The target was the UPF0102 protein E3J30_09650 from Chloroflexota.

Target sequence: MKTRKSRRLIALTHQKRLGEWGEAEARRYLETQAYVFIERNFRVPEGEIDLVMQDGDIVVFVEVKARTSNKFGAPEESVSKVKRQRLQRAAWAFLQEHEMLDSSWRIDVVAIEASPNRTIRRLDHYPGAFDIDLNSL

Starting minibinder sequence: SKEEKLKEIEKEIEIIAERLKAIRKGIHKAAKEGTEESEKRFDELAEEYNEASKIDVKLWKEYKKIKKQ

Predicted complex (target, then binder):
């Protein structure tokens, strides 16, 4: 059977795949809403952004929250004040790197609830509401 | 009337657009200073920007809904 180290690596791989799947599903949904893809997985020392999209003239930074449906289990951690600040700083860094400091921008949340086999049970898009508590939905 | 509602929303959109523009200028200034105080100011302004963005999104949604009628 698998070693303790192998079991931990497999668990990390599954969580990474769920995050990548959720990001891909969020991008697909937003593209159906006429958003244009710019970039994914933008990282700076200050923070990171899952997706960067464009809604007309507005640059939209997207936080994707994907999880399997387990409303009885421990909820995934809500976005902390520190994480919000890091997301905002990363958004600014993106605008600076791309010489878009005068552009209108906002931060959106896409929340995805899926079954373990990656069947979407619910996908919600919250424009301008990156601080939303998924457990209150 | 439909026209009166649209004009009222257009006025609100203009007000929030000017507020967003002013906040962006403040963020830009805070980012250039690079002090602990300017970092705190940046975070405060970024939160204000996000709150104003929620209002802007709501106004545009209502505007498009009425225009579609």
């Amino acid at each position: 059977m698998k070693t303790r180290k192998s079991r931990r690596l497999i668990a990390l791989t599954h969580q990474k795949r769920l995050g990548e799947w959720g990001e891909a599903e969020a991008r697909r949904y937003l593209e159906t809403q006429a958003y244009v893809f710019i970039e994914r997985n933008f990282r700076v020392p200050e923070g990171e952004i899952d997706l960067v999209m464009q809604d007309g003239d507005i640059v939209v930074f997207v936080e994707v929250k994907a999880r399997t449906s387990n409303k009885f289990g421990a909820p995934e951690e809500s976005v902390s004040k520190v994480k919000r600040q890091r997301l905002q700083r990363a958004a600014w860094a993106f605008l600076q790197e791309h010489e878009m400091l005068d552009s209108s921008w906002r931060i959106d949340v896409v929340a995805i609830e899926a079954s373990p086999n990656r069947t979407i049970r619910r996908l919600d898009h919250y424009p301008g509401a990156f601080d939303i508590d998924l457990n209150s939905l | 009337s439909k026209e009166e509602k649209l004009k009222e929303i257009e006025k609100e959109i203009e007000i929030i657009a000017e507020r967003l523009k002013a906040i962006r200028k403040g963020i830009h200034k805070a980012a250039k200073e690079g002090t602990e105080e300017s970092e705190k100011r940046f975070d405060e302004l970024a939160e204000e920007y996000n709150e104003a963005s929620k209002i802007d999104v709501k106004l545009w949604k209502e505007y498009k809904k009425i225009k579609k009628q």

All structures and effects on binding described here were computed, not measured, and may be mistaken.

## Mutant 1: K54Y

With K54Y applied, predicted binding to the target was greatly enhanced. The starting design, with lysine at this position in helix 2, could not be placed reliably on the target, whereas the new Tyr54 lay against Gly128 in a target loop. Glycine leaves the backbone exposed, which probably offered the flat ring a surface to rest on. The mutant became the best design so far.

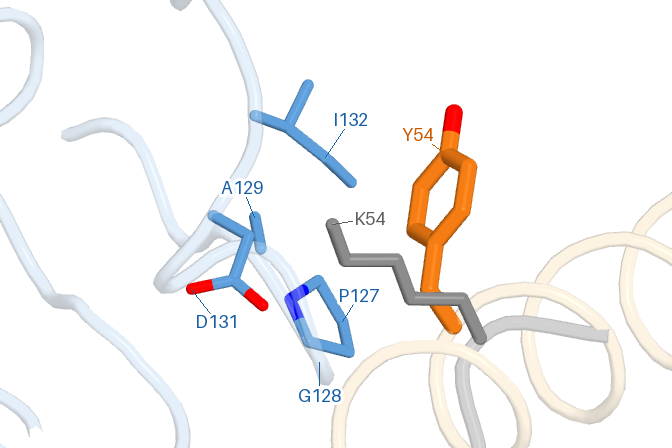
K54Y near target Pro127, Gly128, Ala129, Asp131 and Ile132, with the old side chain in gray, the new one in orange and target residues in blue. Only one of the repeated predictions is pictured each time, with dashes for its possible hydrogen bonds; the description keeps to bonds found in a majority of the models.

## Mutant 2: A31E

Following A31E, the binder was predicted to bind far less tightly. Ala31, in binder helix 1, had rested on target Trp92, and with glutamate the complex had no well-defined arrangement. A longer, charged side chain probably fitted poorly where a methyl group had met the indole ring. Ala31 was kept.

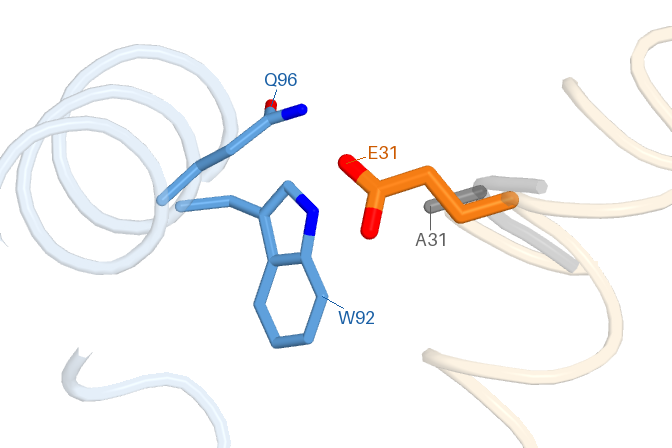
A31E, laid onto the earlier design's pose, beside target Trp92 and Gln96.

## Mutant 3: E47D and Y54Q

E47D and Y54Q together were a large predicted regression from the best design so far. In binder helix 2, Asp47 kept the salt bridge that Glu47 had made with target Arg84 and added a hydrogen bond to Gln88. Binder Gln54 still touched target Gly128, hydrogen-bonded to its backbone and reached Ala129. These contacts did not explain the decline, although losing the aromatic ring may have contributed. Neither mutation was kept.

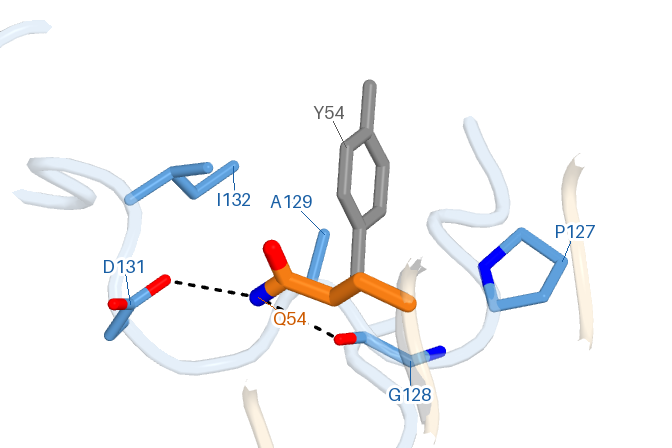
Y54Q near target Pro127, Gly128, Ala129, Asp131 and Ile132.

## Mutant 4: R24K and F42W

With R24K and F42W, the modelled binder held the target much less firmly. Arg24 in helix 1 had hydrogen-bonded to target Ser104, and Phe42 in helix 2 had sat against target Arg89 and Trp92. The mutant's position on the target was uncertain. Lysine offers fewer hydrogen-bond donors than arginine and tryptophan needs more room than phenylalanine, so either could have been responsible. Both were discarded.

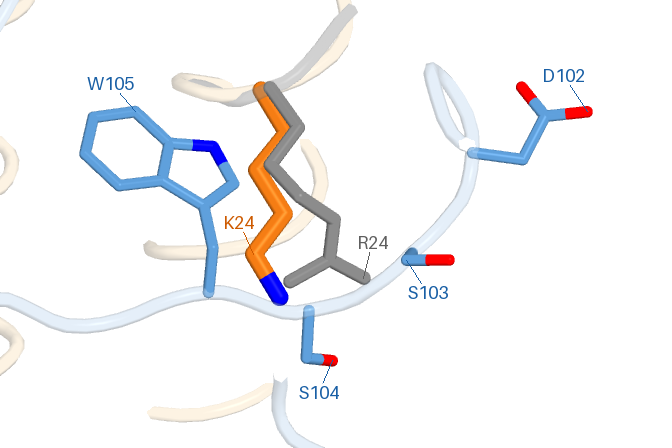
R24K, laid onto the earlier design's pose, beside target Asp102, Ser103, Ser104 and Trp105.

## Mutant 5: I27Y and N50K

I27Y and N50K left the binder's predicted hold far looser. Ile27 in helix 1 had leaned on target Trp92, and Asn50 in helix 2 on target Gln88. No dependable binding mode remained. Both replacements were larger and may have crowded the target helix carrying these residues, but their effects could not be separated. The pair was dropped.

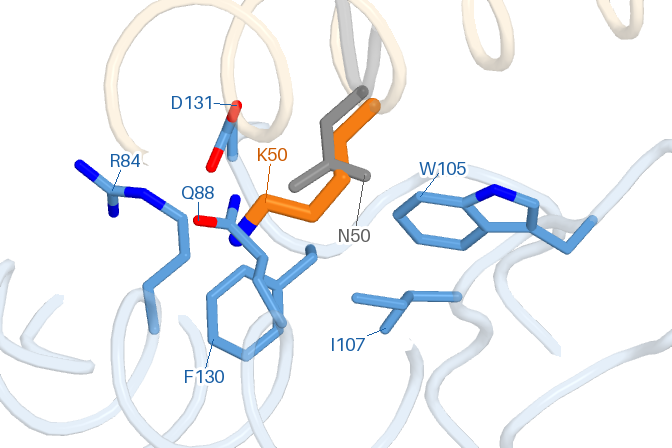
N50K, laid onto the earlier design's pose, among target Arg84, Gln88, Trp105, Ile107, Phe130 and Asp131.

## Mutant 6: F42L

The binder bearing F42L was predicted to underperform the best design so far by a wide margin. Replacing its Phe42, which had met target Arg89 and Trp92, was enough to make the placement unreliable. Hydrophobicity alone seemed insufficient, perhaps because leucine lacks a flat face to set against arginine and tryptophan. Phe42 stayed.

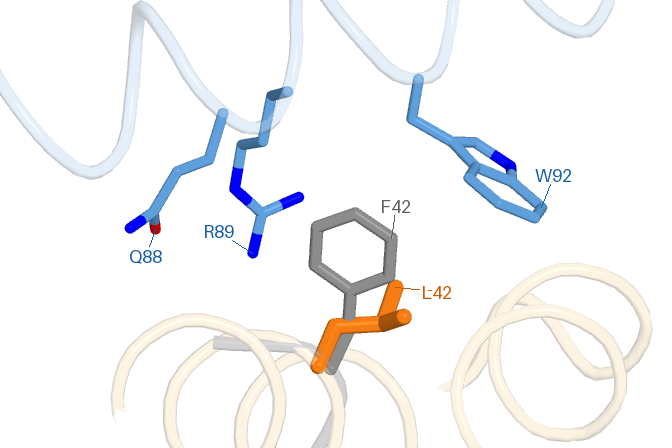
F42L, laid onto the earlier design's pose, beside target Gln88, Arg89 and Trp92.

## Mutant 7: H28K and E51K

With H28K and E51K applied, binding was predicted to be enhanced. Lys28 in helix 1 preserved the histidine's contacts with target Trp92 and Leu101 and added a salt bridge to Asp102. In helix 2, Glu51 had lacked a lasting partner, while Lys51 grazed target Asp131. Binder Tyr54 also gained contact with target Ala129. Positive charges near the target's aspartates plausibly helped, though neither mutation was tested alone. Both were carried forward.

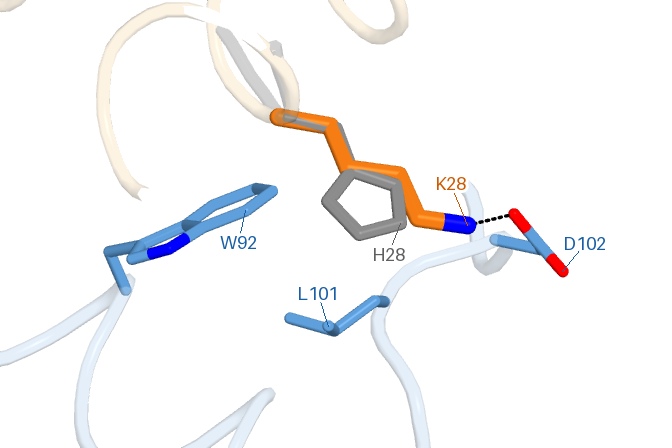
H28K beside target Trp92, Leu101 and Asp102.

## Mutant 8: F42Y

Following F42Y, the binder was expected to bind much less tightly. Its Phe42 had nestled against target Arg89 and Trp92, and adding just a hydroxyl left no clear docking arrangement. Together with the leucine result, this suggested a snug site suited to phenylalanine's shape and nonpolar edge. The mutation was rejected.

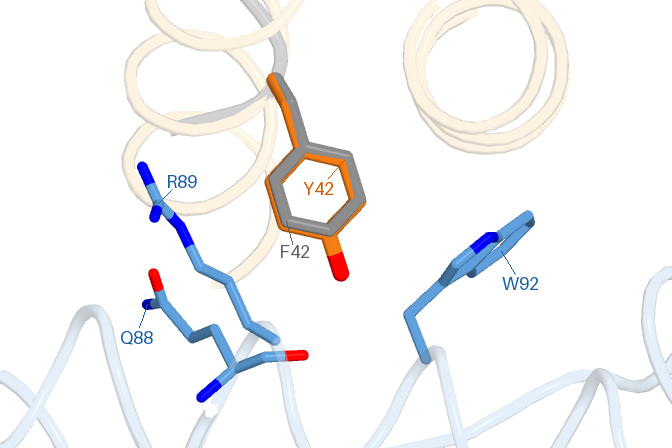
F42Y, laid onto the earlier design's pose, beside target Gln88, Arg89 and Trp92.

## Mutant 9: A46N and Y49V

A46N and Y49V amounted to a large computed regression. In binder helix 2, Asn46 touched target Gln88 as alanine had. Val49 still met target Trp105 but could not make the tyrosine's hydrogen bond to its backbone, and binder Tyr54 lost contact with target Gly128. The missing bond may have mattered, as may the lower helix propensity of both replacements. Neither was retained.

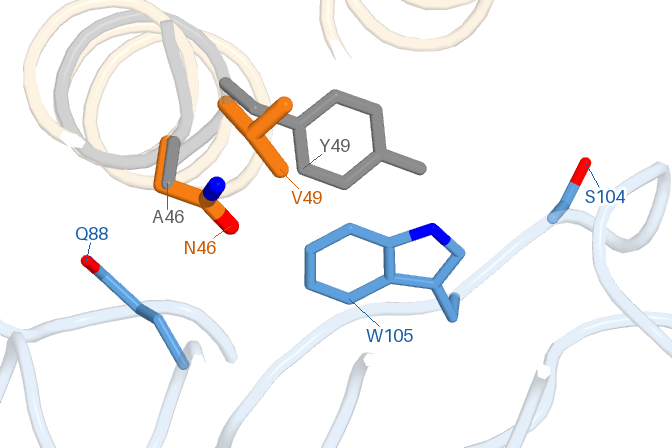
Y49V and A46N near target Gln88, Ser104 and Trp105.

## Mutant 10: E47I and Y49F

With E47I and Y49F, the binder was predicted to hold the target far less firmly. Binder Ile47 touched target Arg84 without the salt bridge, though it also removed a negative charge near Asp131. Binder Phe49 remained against target Trp105 but lost the backbone hydrogen bond. Elsewhere, binder Asp43 gained a hydrogen bond to target Gln85, and binder Arg24 lost its packing against target Ser104. The two polar links lost at the mutated positions probably outweighed the gains, and the pair was discarded.

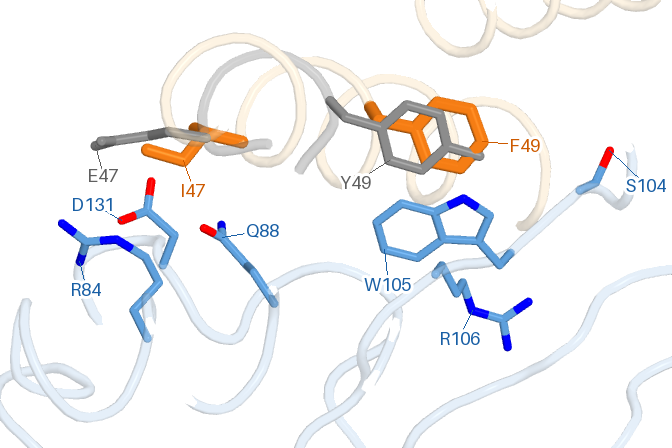
E47I and Y49F near target Arg84, Gln88, Ser104, Trp105, Arg106 and Asp131.

## Mutant 11: K28L and E47R

K28L and E47R left the modelled hold looser than that of the best design so far. Binder Leu28 kept contact with target Trp92 but lost Leu101 and the salt bridge to Asp102. Binder Arg47 put a positive charge beside target Arg84, where glutamate had been attracted. A new hydrogen bond from binder Asn50 to target Asp131 apparently did not make up for the broken charge pairs. Lys28 and Glu47 were kept.

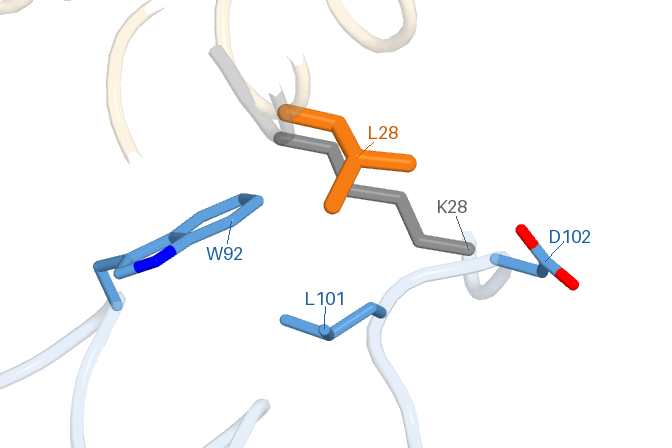
K28L beside target Trp92, Leu101 and Asp102.

## Mutant 12: Y54E

The binder bearing Y54E fell far short of the best design so far in predicted binding. Its Tyr54 had covered target Gly128, Ala129 and Ile132, and with glutamate the binder could not be positioned with any certainty. This design appeared to depend on the ring's broad contact with that largely nonpolar patch. Tyr54 stayed.

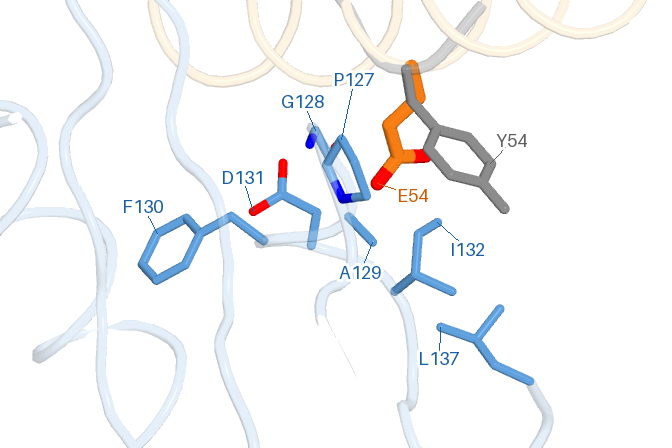
Y54E, laid onto the earlier design's pose, near target Pro127 through Ile132 and Leu137.

## Mutant 13: E12K

With E12K applied, predicted binding was essentially maintained. Neither glutamate nor lysine at this position in binder helix 1 made a persistent contact with the target, which probably explains why reversing the charge mattered so little. The mutation was not adopted.

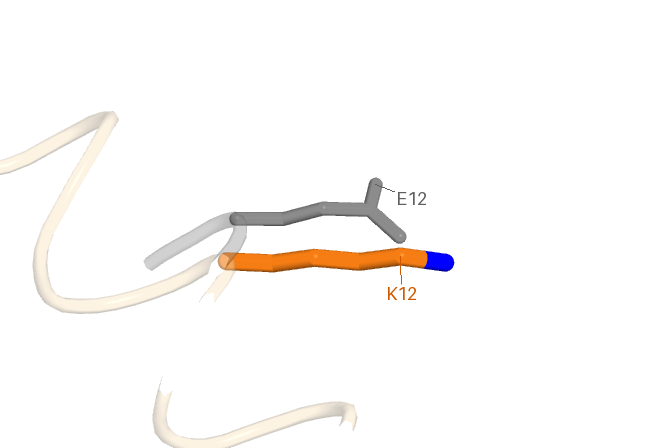
E12K, with no target residue close enough to be drawn.

## Mutant 14: Y49L and Y54L

Following Y49L and Y54L, the binder was predicted to bind far less tightly. Its Leu49 touched target Trp105 without the backbone hydrogen bond, and its Leu54 only brushed target Pro127 instead of covering Gly128, Ala129 and Ile132. Binder Lys28 also lost contact with target Leu101. Leucine seemed unable to supply the tyrosines' reach or hydroxyl, although the cost of each change was unknown. Both tyrosines were retained.

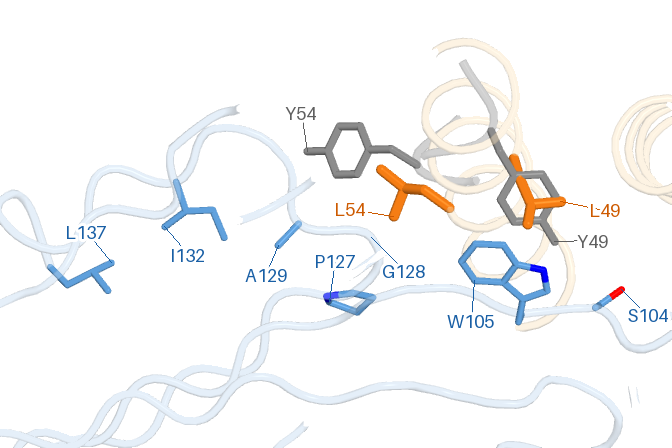
Y54L and Y49L near target Ser104, Trp105, Pro127, Gly128, Ala129, Ile132 and Leu137.

## Mutant 15: R24H and Y54E

R24H with Y54E was a large regression in computed binding. Binder Arg24 had lain against target Ser104, and binder Tyr54 against target Gly128, Ala129 and Ile132, but the mutant had no convincing placement. Y54E had done the same by itself, so little could be learned about histidine at position 24. Neither was kept.

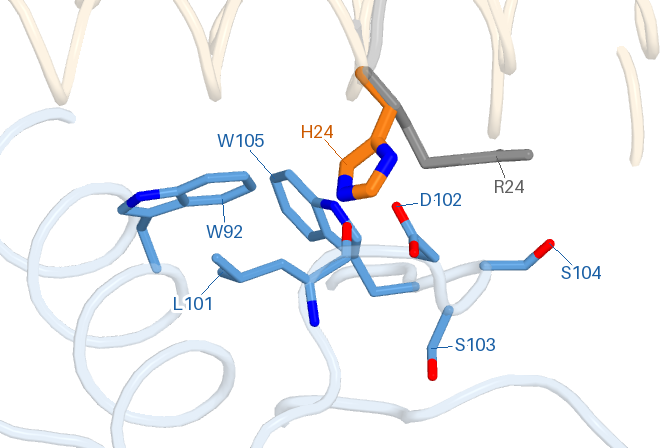
R24H, laid onto the earlier design's pose, near target Trp92 and Leu101 through Trp105.

## Mutant 16: N50S and S53A

With N50S and S53A, the modelled binder held the target more firmly. In helix 2, Asn50 had only skimmed target Gln88, Trp105, Phe130 and their neighbors, whereas Ser50 hydrogen-bonded to Gln88 and sat against Phe130. Binder Ala53, like the serine before it, made only glancing contact with target Trp105 and Arg106.

The backbone of binder Ala46 gained a hydrogen bond to target Gln88, and binder Arg24 reached target Ser103. Binder Glu47 met target Phe130 and was no longer close to the like-charged Asp131. The smaller residue at position 50 may have let the helix settle closer, and alanine may have stabilized it. Both mutations were carried forward.

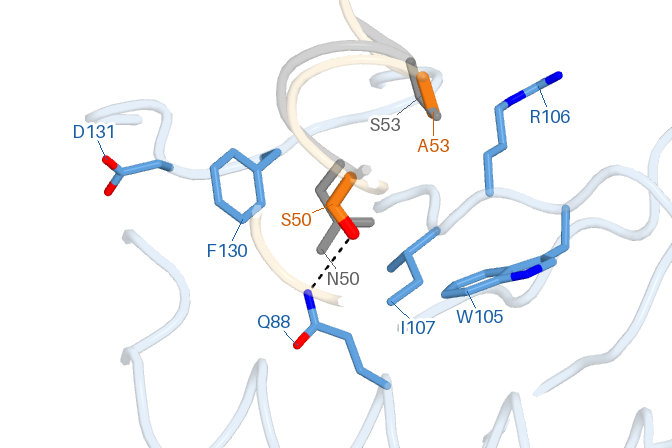
N50S and S53A near target Gln88, Trp105, Arg106, Ile107, Phe130 and Asp131.

## Mutant 17: A46L and Y54E

A46L and Y54E left the predicted hold about as it was. Binder Leu46 lost the backbone hydrogen bond to target Gln88 but extended its contacts to Arg89, Trp92 and Trp105, while binder Ala31 lost touch with Trp92. Binder Glu54 lay against target Gly128, as tyrosine had, and also Phe130. Y54E had been very damaging earlier, so the added leucine contacts, the inherited N50S and S53A, or both may have compensated. The pair was not adopted.

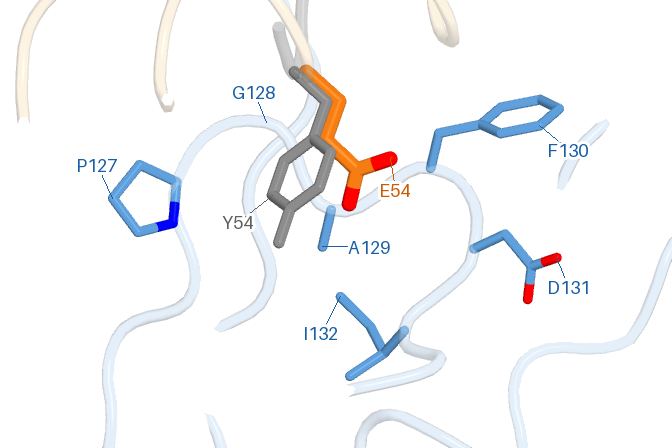
Y54E near target Pro127 through Ile132.

## Mutant 18: E47D and E62R

The binder bearing E47D and E62R was predicted to perform like the best design so far. Its Asp47 kept the salt bridge to target Arg84 and the contact with Phe130, and added a hydrogen bond to Gln88. Position 62, in binder helix 2, had no stable target contact with either residue. Either acid thus seemed adequate at position 47, which pointed to Y54Q as the likelier liability in mutant 3. Neither mutation was kept.

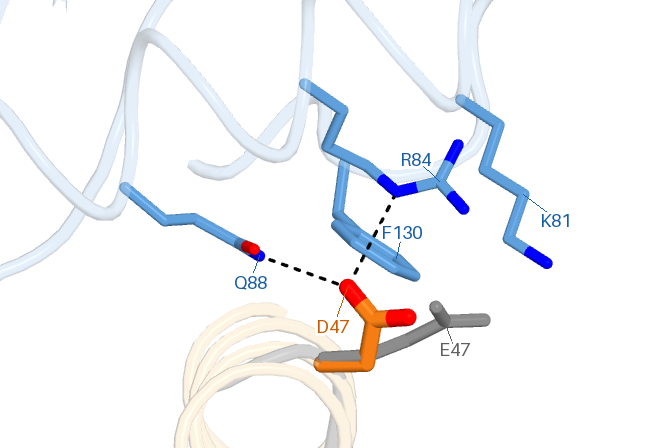
E47D near target Lys81, Arg84, Gln88 and Phe130.

## The final design

Mutant 16 was the best design overall. It carried H28K, N50S, E51K, S53A and K54Y, had a confidently modelled interface, and was predicted to bind far better than the starting design.

Final sequence: SKEEKLKEIEKEIEIIAERLKAIRKGIKKAAKEGTEESEKRFDELAEEYSKAAYIDVKLWKEYKKIKKQ

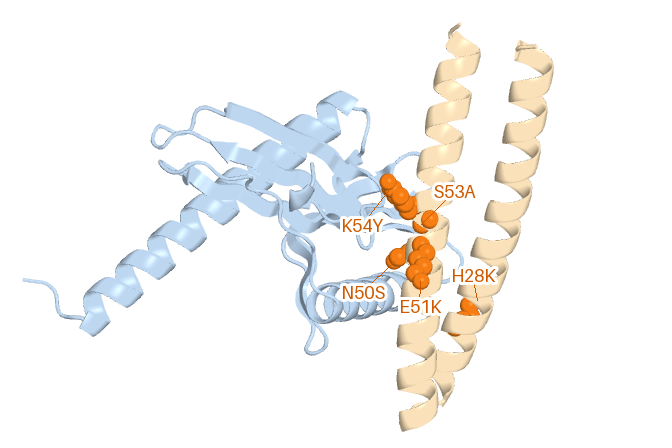
The final complex, with the target in pale blue, the binder in pale orange and side chains that differ from the start as orange spheres.

The predictions favored a close, nonpolar fit around target Trp92, supplied by binder Ile27, Ala31 and Phe42, with Phe42 also meeting target Arg89. Glutamate at position 31 and leucine or tyrosine at position 42 were each strongly disfavored.

Around this patch, the models favored complementary charges: binder Lys28 for target Asp102, and an acid at binder position 47 for target Arg84. Binder Asp43 also paired with target Arg89, though it was never varied. Polar links came from binder Arg24 to target Ser104, binder Tyr49 to the target Trp105 backbone, and a small residue, binder Ser50, to target Gln88. Mutants that gave up Arg24, Tyr49 or the acid at position 47 all had weaker predicted binding, but each carried a second mutation.

Along the target stretch from Pro127 to Phe130, tyrosine was the best-supported choice at binder position 54, lying on Gly128, with binder Val57 against Pro127 and binder Lys51 against Phe130. Glutamate at position 54 was tolerated only alongside Leu46, Ser50 and Ala53. Overall, the predictions argued against crowding target Trp92, breaking the charge pairs or removing either tyrosine without compensation, and showed no benefit from reversing charges away from the interface.